The target is the Aste57867_9441 protein of Aphanomyces stellatus, or possibly one domain of it.

Target sequence: MSHEVGTFLWAAPEVLKGGKLTVAADIYSFGMLLSELDTHQVPFDGLLTDFGDVMVPMAIVMKVMQGTLRVMPSKECPPPIASLLEACTQFEPSKRPTAAQVLASLTQVAATWGGSE

Starting binder sequence: EDEDEDEDERFERRRGRRLRRFFVRELRAERDGTPDEVYEYEEEEEEVDEEVEEVAELLTAFLLVLRSDRMSPRERRRLVARIRRARARLRR

Here is the predicted structure of the unmutated complex.
């Protein structure tokens, strides 16, 4: 029915631990979508263990739950998007931006992208 | 028969749908202060959701093309102006 890589890779650490779906959890999942757009790959695609094997999804989930693994923007990621991605995917939910802050940030990024030439 | 290229198109469409869903949900929450509690209002709320959907579609389009130069500078300015107007209408 579902694929082997489910929606767990986009879920916030606190949701993976059984916490409730909150706005902060949605912000985290949005940050994971930004990572996908940046890299054109699913989160943590091709990540290897210390032994050179592709890390299985459950190991990735465990590390995310522990706060020892997070997505990183590519070097080609536009800096304002990289900053937003990093802010949205913070381990602590209270440190993530609000939806209003995300929306405002995106509007400003768009304004500088298309208007100042 | 190159399935890798079809896979890229599926990737973009799937991400576009997820982005749009996120923006619709968060724009409604920003306006109303409560997320996804109004799933049974199907009488005529389409008009109210039209403004939310417009902003969601425009922001999604922006993110999908952000790293690409497929859009001319004139088209970029037009998209930005549309985003700003749609946001202003929604926040009234």
């Amino acid at each position: 029915m579902s694929h082997e890589v489910g929606t767990f890779l986009w879920a916030a650490p606190e949701v993976l631990k059984g916490g409730k779906l909150t706005v902060a959890a949605d912000i985290y999942s949005f940050g994971m979508l930004l990572s996908e757009l940046d890299t054109h790959q699913v989160p943590f695609d091709g990540l290897l263990t210390d032994f050179g094997d592709v890390m299985v999804p459950m190991a990735i989930v465990m590390k995310v739950m522990q706060g020892t693994l997070r997505v990183m923007p590519s070097k080609e990621c536009p800096p304002p998007i990289a900053s937003l991605l990093e802010a949205c995917t913070q381990f602590e939910p209270s440190k993530r931006p609000t939806a209003a802050q995300v929306l405002a940030s995106l509007t400003q990024v768009a304004a500088t992208w298309g208007g100042s030439e | 028969e190159d399935e890798d290229e079809d896979e890229d198109e599926r990737f973009e469409r799937r991400r576009g749908r997820r982005l749009r869903r996120f923006f619709v949900r968060e724009l409604r929450a920003e306006r109303d202060g409560t997320p996804d509690e109004v799933y049974e209002y199907e009488e005529e709320e389409e008009e109210v959701d039209e403004e939310v959907e417009e902003v969601a579609e425009l922001l999604t389009a922006f993110l999908l093309v952000l790293r690409s130069d497929r859009m001319s500078p004139r088209e970029r300015r037009r998209l930005v102006a549309r985003i700003r107007r749609a946001r202003a209408r929604l926040r009234r």

All structures and outcomes here come from computed predictions, and no affinity has been measured.

## Variant 1: Arg25Lys, Arg67Asn and Leu79Glu

In the starting binder, Arg25 forms a salt bridge with target Asp26, and Leu79 grazes target Trp113. Binder Arg67 lies against the target's Asp38, Glu76 and Pro78, with a salt bridge to Asp38 and a hydrogen bond to its backbone.

Together the changes bring a large predicted loss and are discarded. The variant has no reliable placement on the target, so its contacts cannot be read. Asparagine may be too small to cover the patch under Arg67, or glutamate may be unwelcome beside the tryptophan.

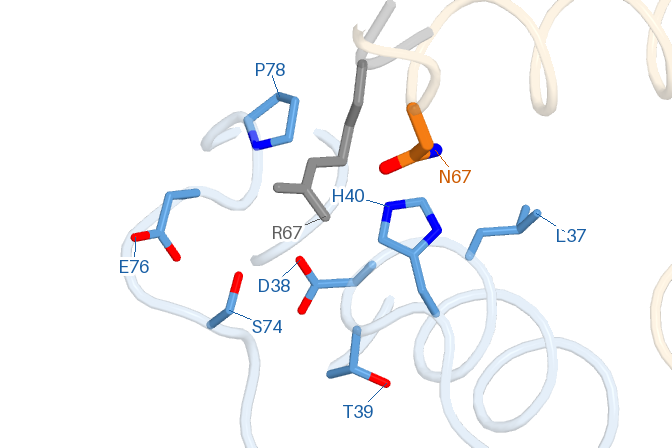
Arg67Asn near target Leu37, Asp38, Glu76 and Pro78, with the old side chain in gray, the new one in orange and target residues in blue. Each close-up shows one of several predicted models, with close polar atoms joined by dashes; only those that persist from model to model count as bonds in the text.

## Variant 2: Phe22Val and Arg77Phe

Phe22, in the binder's first helix, rests on target Asp26, Ile27 and Phe30. Arg77, in the third helix, only brushes target Gly114.

This pair is expected to hurt badly, and the starting design stands. No dependable binding mode emerges. Valine lacks the reach and broad face of an aromatic ring, which makes position 22 the likelier cause, though it is not changed alone.

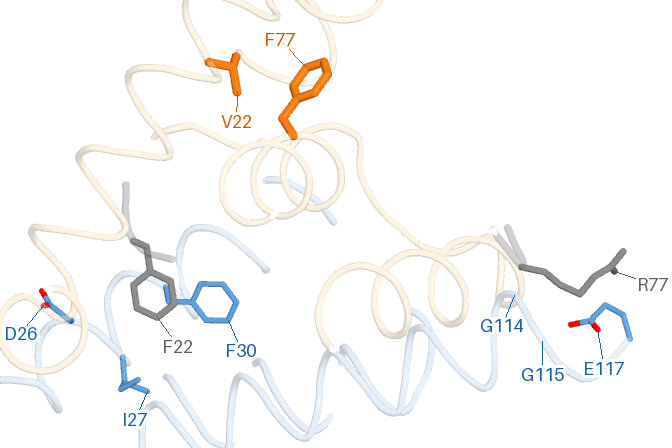
Phe22Val and Arg77Phe laid onto the earlier design's pose, with target Asp26, Ile27, Phe30 and Gly114.

## Variant 3: Phe22Val, Leu27Ile and Arg76Glu

Binder Phe22 is again taken from its site beside target Ile27 and Phe30. Binder Leu27 contacts target Leu103, and binder Arg76 lies along target Trp113.

The result is a large predicted loss, and nothing is retained. The position of the binder is again uncertain. The recurrence of Phe22Val strengthens the suspicion that the ring matters, although a β-branched residue at 27 or a reversed charge at 76 could contribute.

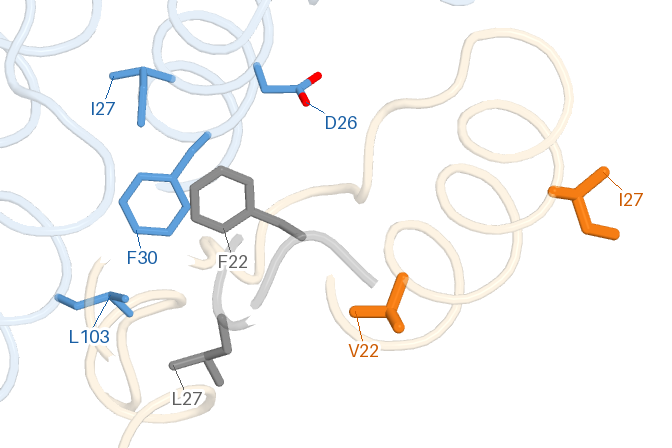
Phe22Val and Leu27Ile laid onto the earlier design's pose, with target Asp26, Ile27, Phe30 and Leu103.

## Variant 4: Arg67Phe

This change replaces the arginine in the binder's second helix that pairs with target Asp38 and touches target Glu76 and Pro78.

It is expected to help greatly, and the variant becomes the best design so far. Phe67 gives up the salt bridge and hydrogen bond, stays against target Asp38 and Pro78, and reaches target Leu37 and Ile81. Burying these nonpolar side chains is probably worth more than an ion pair that must compete with water.

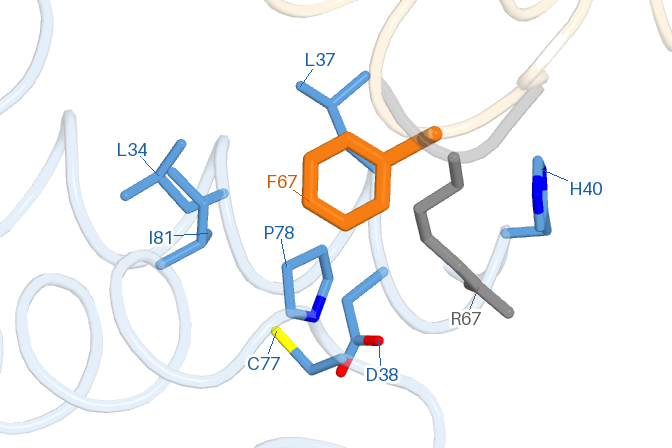
Arg67Phe among target Leu37, Asp38, Cys77, Pro78 and Ile81.

## Variant 5: Glu37Asp, Phe62Trp and Leu66Ile

Glu37, in a binder loop, makes a salt bridge with target Lys20. In the second helix, Phe62 meets target Val109, Ala110 and Trp113, while Leu66 meets target Pro78, Ile81 and Trp113.

The combination gives a predicted loss against the best design so far and is dropped. Binder Trp62 adds contact with target Leu106, but the shorter Asp37 loses the salt bridge and Ile66 no longer reaches target Ile81. These losses may outweigh any benefit of the larger ring.

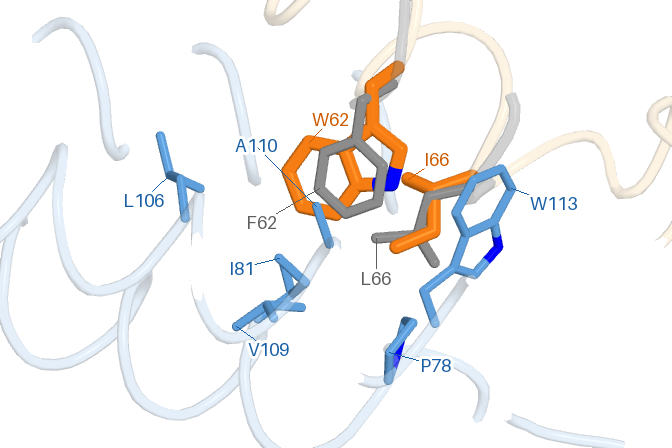
Phe62Trp and Leu66Ile with target Pro78, Ile81, Leu106, Val109, Ala110 and Trp113.

## Variant 6: Glu26Asp

Binder Glu26 touches target Ala99 and sits near the like charge of target Asp26.

Shortening it is expected to hurt severely, so glutamate stays. The new aspartate has the same neighbors, but binder Phe23 loses target Leu103 and binder Val80 loses target Ala111. A shorter side chain may be less able to turn its charge away from the target's carboxylate, forcing the binder to shift.

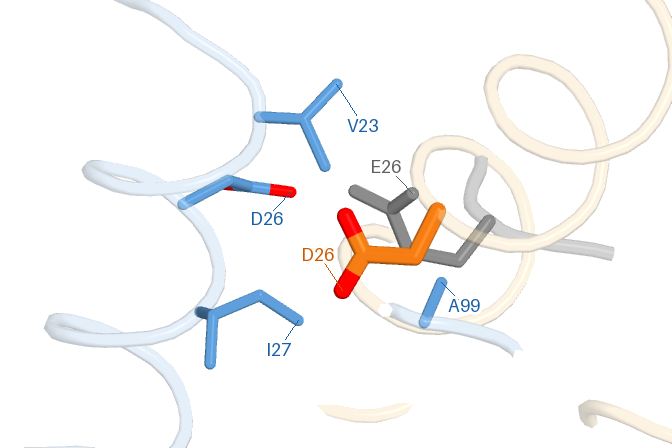
Glu26Asp near target Val23, Asp26, Ile27 and Ala99.

## Variant 7: Phe11His and Arg15Val

Early in the binder's first helix, Phe11 lies against target Glu36 and His40. Arg15 contacts target Leu37 and forms a salt bridge with target Glu36.

A predicted gain makes this the best design so far, and both changes join Phe67. His11 hydrogen-bonds to target Glu36 and touches His40 and Gln41, while Val15 keeps contact with target Glu36 and Leu37 without the salt bridge. A polar ring plausibly suits this polar edge, with valine covering the leucine, but their separate contributions are unknown.

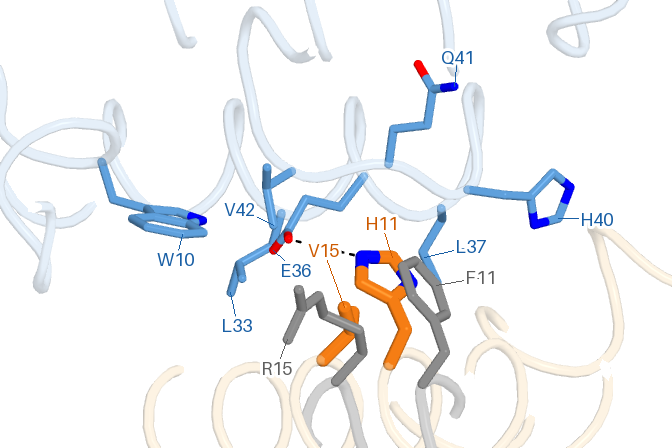
Phe11His and Arg15Val beside target Glu36, Leu37, His40 and Gln41.

## Variant 8: Arg25Lys, Phe67Ile and Val80Phe

Binder Arg25 pairs with target Asp26, and Phe67 now spans target Leu37, Asp38, Cys77, Pro78 and Ile81. Binder Val80 sits against target Ala110, Ala111 and Trp113.

The changes are expected to hurt and are set aside. Lys25 preserves the salt bridge, Phe80 trades target Trp113 for Gly114, and binder Leu19 gains target Leu37. Ile67, however, retains only target Leu37. This shrunken footprint is the likeliest cause and suggests that position 67 needs breadth as well as hydrophobicity.

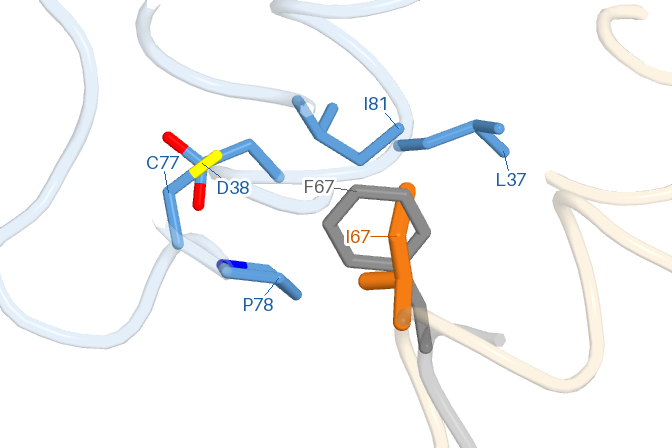
Phe67Ile with target Leu37, Asp38, Cys77, Pro78 and Ile81.

## Variant 9: Val15Trp and Arg18Phe

Binder Val15 touches target Glu36 and Leu37, and Arg18, a helical turn further on, touches target Leu33.

The outcome is a predicted loss, so neither change is kept. Trp15 extends to target Leu33 and His40 and hydrogen-bonds to Glu36, while Phe18 adds target Ser29 and Phe30. Binder Arg14 also pairs with target Glu36, and binder Glu30 meets target Leu103. Yet binder His11 loses its hold on target Glu36 and His40, perhaps crowded out by the tryptophan. Added contact can come at a neighbor's expense.

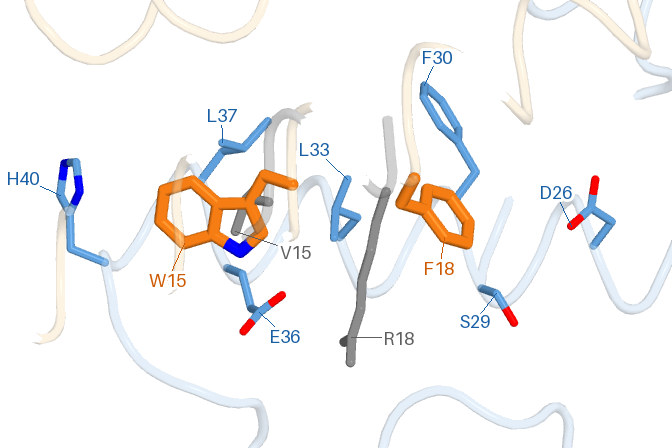
Val15Trp and Arg18Phe along target Ser29, Phe30, Leu33, Glu36, Leu37 and His40.

## Variant 10: His11Tyr and Arg87Leu

Binder His11 hydrogen-bonds to target Glu36 beside His40 and Gln41. Binder Arg87 hydrogen-bonds to target Thr107.

Predicted binding is about level, and the best design so far is unchanged. Tyr11 bonds to the backbone of target Glu36 and still touches His40. Leu87 merely skims target Thr107, and binder Val15 loses contact with target Glu36. Unless opposing effects cancel, another polar ring can serve at 11 and the bond from 87 matters little.

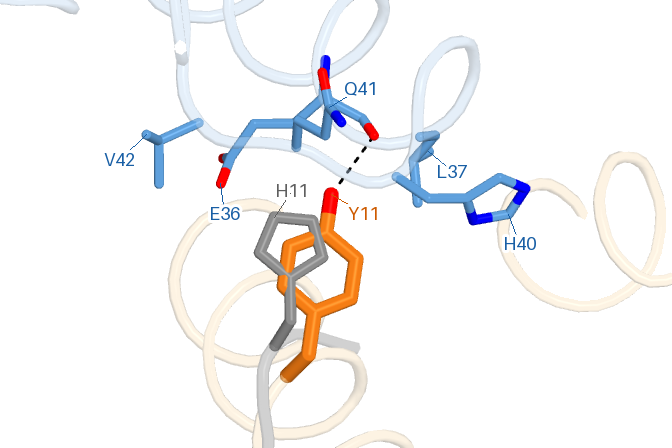
His11Tyr beside target Glu36, His40 and Gln41.

## Variant 11: Gly16Ala

Gly16, in the binder's first helix, has no persistent contact with the target.

The change is predicted to be roughly neutral and is not adopted. Ala16 does not engage the target either. Alanine generally stabilizes a helix relative to glycine, but no such benefit shows at the interface.

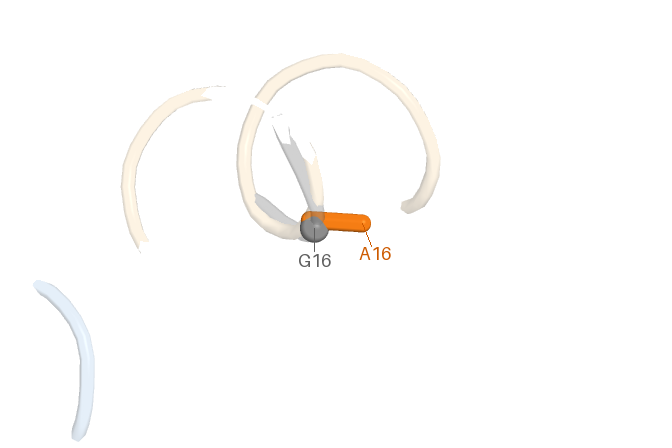
Gly16Ala, with no target residue close enough to be drawn.

## Variant 12: His11Ala and Phe67Tyr

Binder His11 supplies a hydrogen bond to target Glu36, and binder Phe67 covers the patch formed by target Leu37, Asp38, Cys77, Pro78 and Ile81.

These changes are expected to hurt, and the earlier residues remain. Ala11 has no lasting contact, although binder Arg14 picks up a salt bridge with target Glu36. Tyr67 keeps most of its patch but loses target Pro78. Either the missing ring at 11 or a hydroxyl in largely nonpolar surroundings could be responsible.

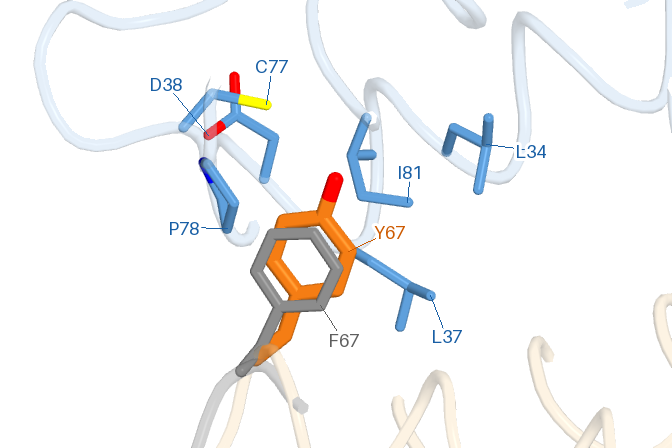
Phe67Tyr among target Leu37, Asp38, Cys77, Pro78 and Ile81.

## Variant 13: Phe22Arg, Arg77Asn and Arg87Leu

Binder Phe22 lies over target Asp26, Ile27 and Phe30. Binder Arg77 makes glancing contact with target Gly114, and Arg87 bonds to target Thr107.

A large predicted loss rules the variant out. The prediction settles on no trustworthy arrangement of the complex. Since Arg87Leu was tolerated in variant 10 and Arg77 is peripheral, suspicion falls on Phe22Arg, which would put a charge against the target's nonpolar Ile27 and Phe30.

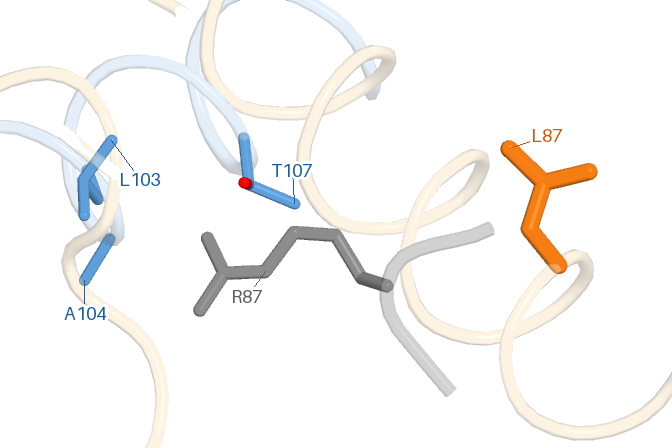
Arg87Leu laid onto the earlier design's pose, near target Leu103, Ala104 and Thr107.

## Variant 14: Asp36Glu

Asp36, in a binder loop, touches target Val23.

There is no appreciable predicted gain or loss, and aspartate is retained. The new glutamate makes no stable contact, while elsewhere binder Arg14 forms a salt bridge with target Glu36. The loop's contact with the valine appears dispensable.

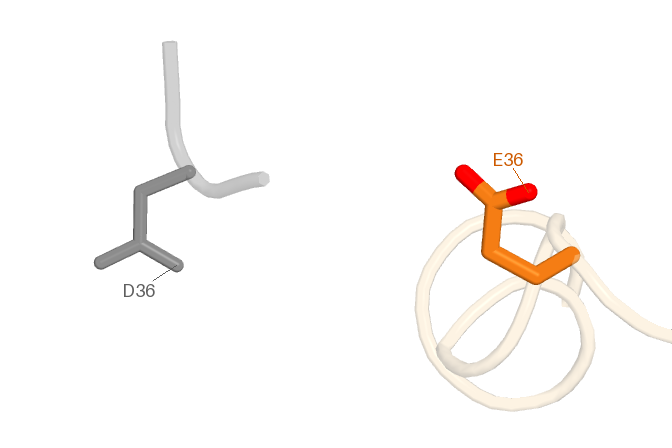
Asp36Glu, with the old binder laid onto the new pose and no target residue close enough to be drawn.

## Variant 15: Arg25Glu and Arg76Ile

Binder Arg25 offsets the charge of target Asp26, and binder Arg76 rests on target Trp113.

The pair is expected to hurt and is not carried forward. Glu25 loses the salt bridge. Ile76 still meets target Trp113, but binder Val65 and Leu79 no longer do. Both the charge reversal and the thinner cover of the tryptophan may be costly, and a new salt bridge from binder Arg14 to target Glu36 does not compensate.

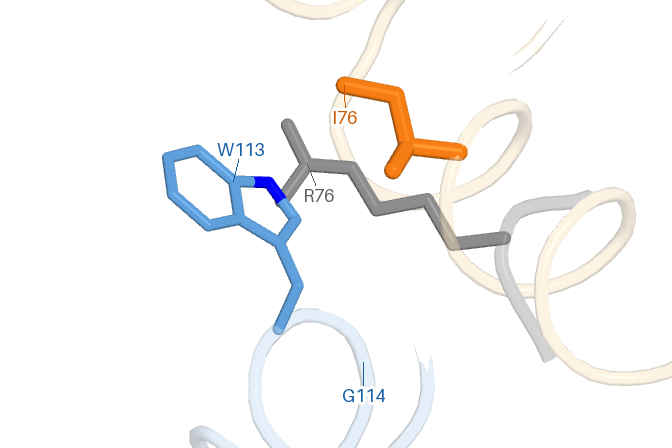
Arg76Ile beside target Trp113 and Gly114.

## Variant 16: Glu26His, Val65Gly and Met71Leu

Binder Glu26 touches target Ala99 close to the negative charge of target Asp26. Binder Val65 and the loop residue Met71 both contact target Trp113.

The variant yields a predicted gain, and all its changes are kept. His26 hydrogen-bonds to target Asp26 and touches target Val23 and Ala99, while binder Phe22 gains target Val102. Leu71 stays on target Trp113, which Gly65 only grazes. Turning a repulsion into a hydrogen bond is the most plausible explanation, though Glu26His is not tested alone.

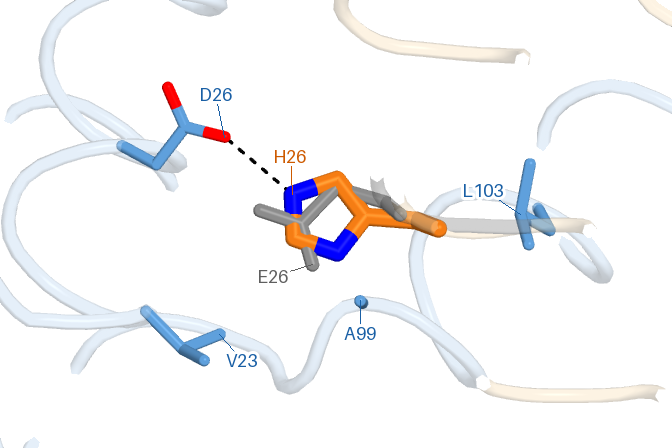
Glu26His with target Val23, Asp26, Ala99 and Leu103.

## Final design and the target's preferences

Variant 16 is the best design overall, with a confidently modelled interface and a large predicted gain over the start. It carries Phe11His, Arg15Val, Glu26His, Val65Gly, Arg67Phe and Met71Leu.

Final binder sequence: EDEDEDEDERHERRVGRRLRRFFVRHLRAERDGTPDEVYEYEEEEEEVDEEVEEVAELLTAFLLGLFSDRLSPRERRRLVARIRRARARLRR

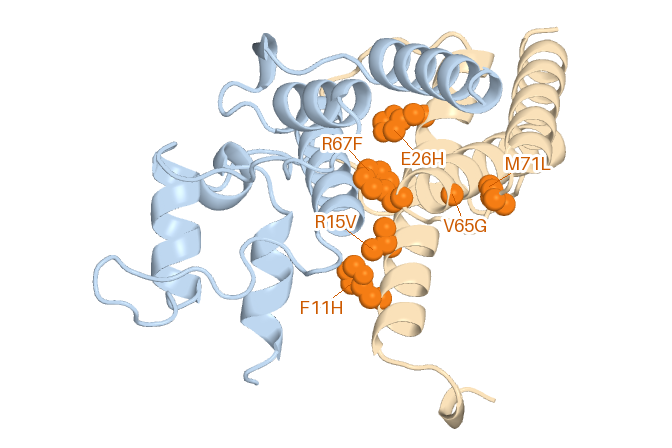
The final complex, with the target in pale blue, the binder in pale orange and side chains that differ from the start as orange spheres.

The predictions favor a nonpolar core with well-matched polar residues at its edges. Binder Leu19, Phe22, Phe23 and Leu63 surround target Phe30, and every variant lacking Phe22 brings a large predicted loss, though always alongside other changes. The best-isolated preference is for phenylalanine over arginine at binder position 67, spanning target Leu37, Pro78 and Ile81. Binder Phe62, Leu66, Leu71, Arg76 and Leu79 cover target Trp113.

At the edges, the predictions favor a polar ring at binder position 11 that can bond to target Glu36, with a compact neighbor at 15. Near target Asp26, they favor a positive residue at binder position 25 and a hydrogen-bonding residue such as histidine at 26. They argue against acidic side chains at either position, small or charged replacements for Phe22, smaller side chains at 67, and bulk that displaces His11.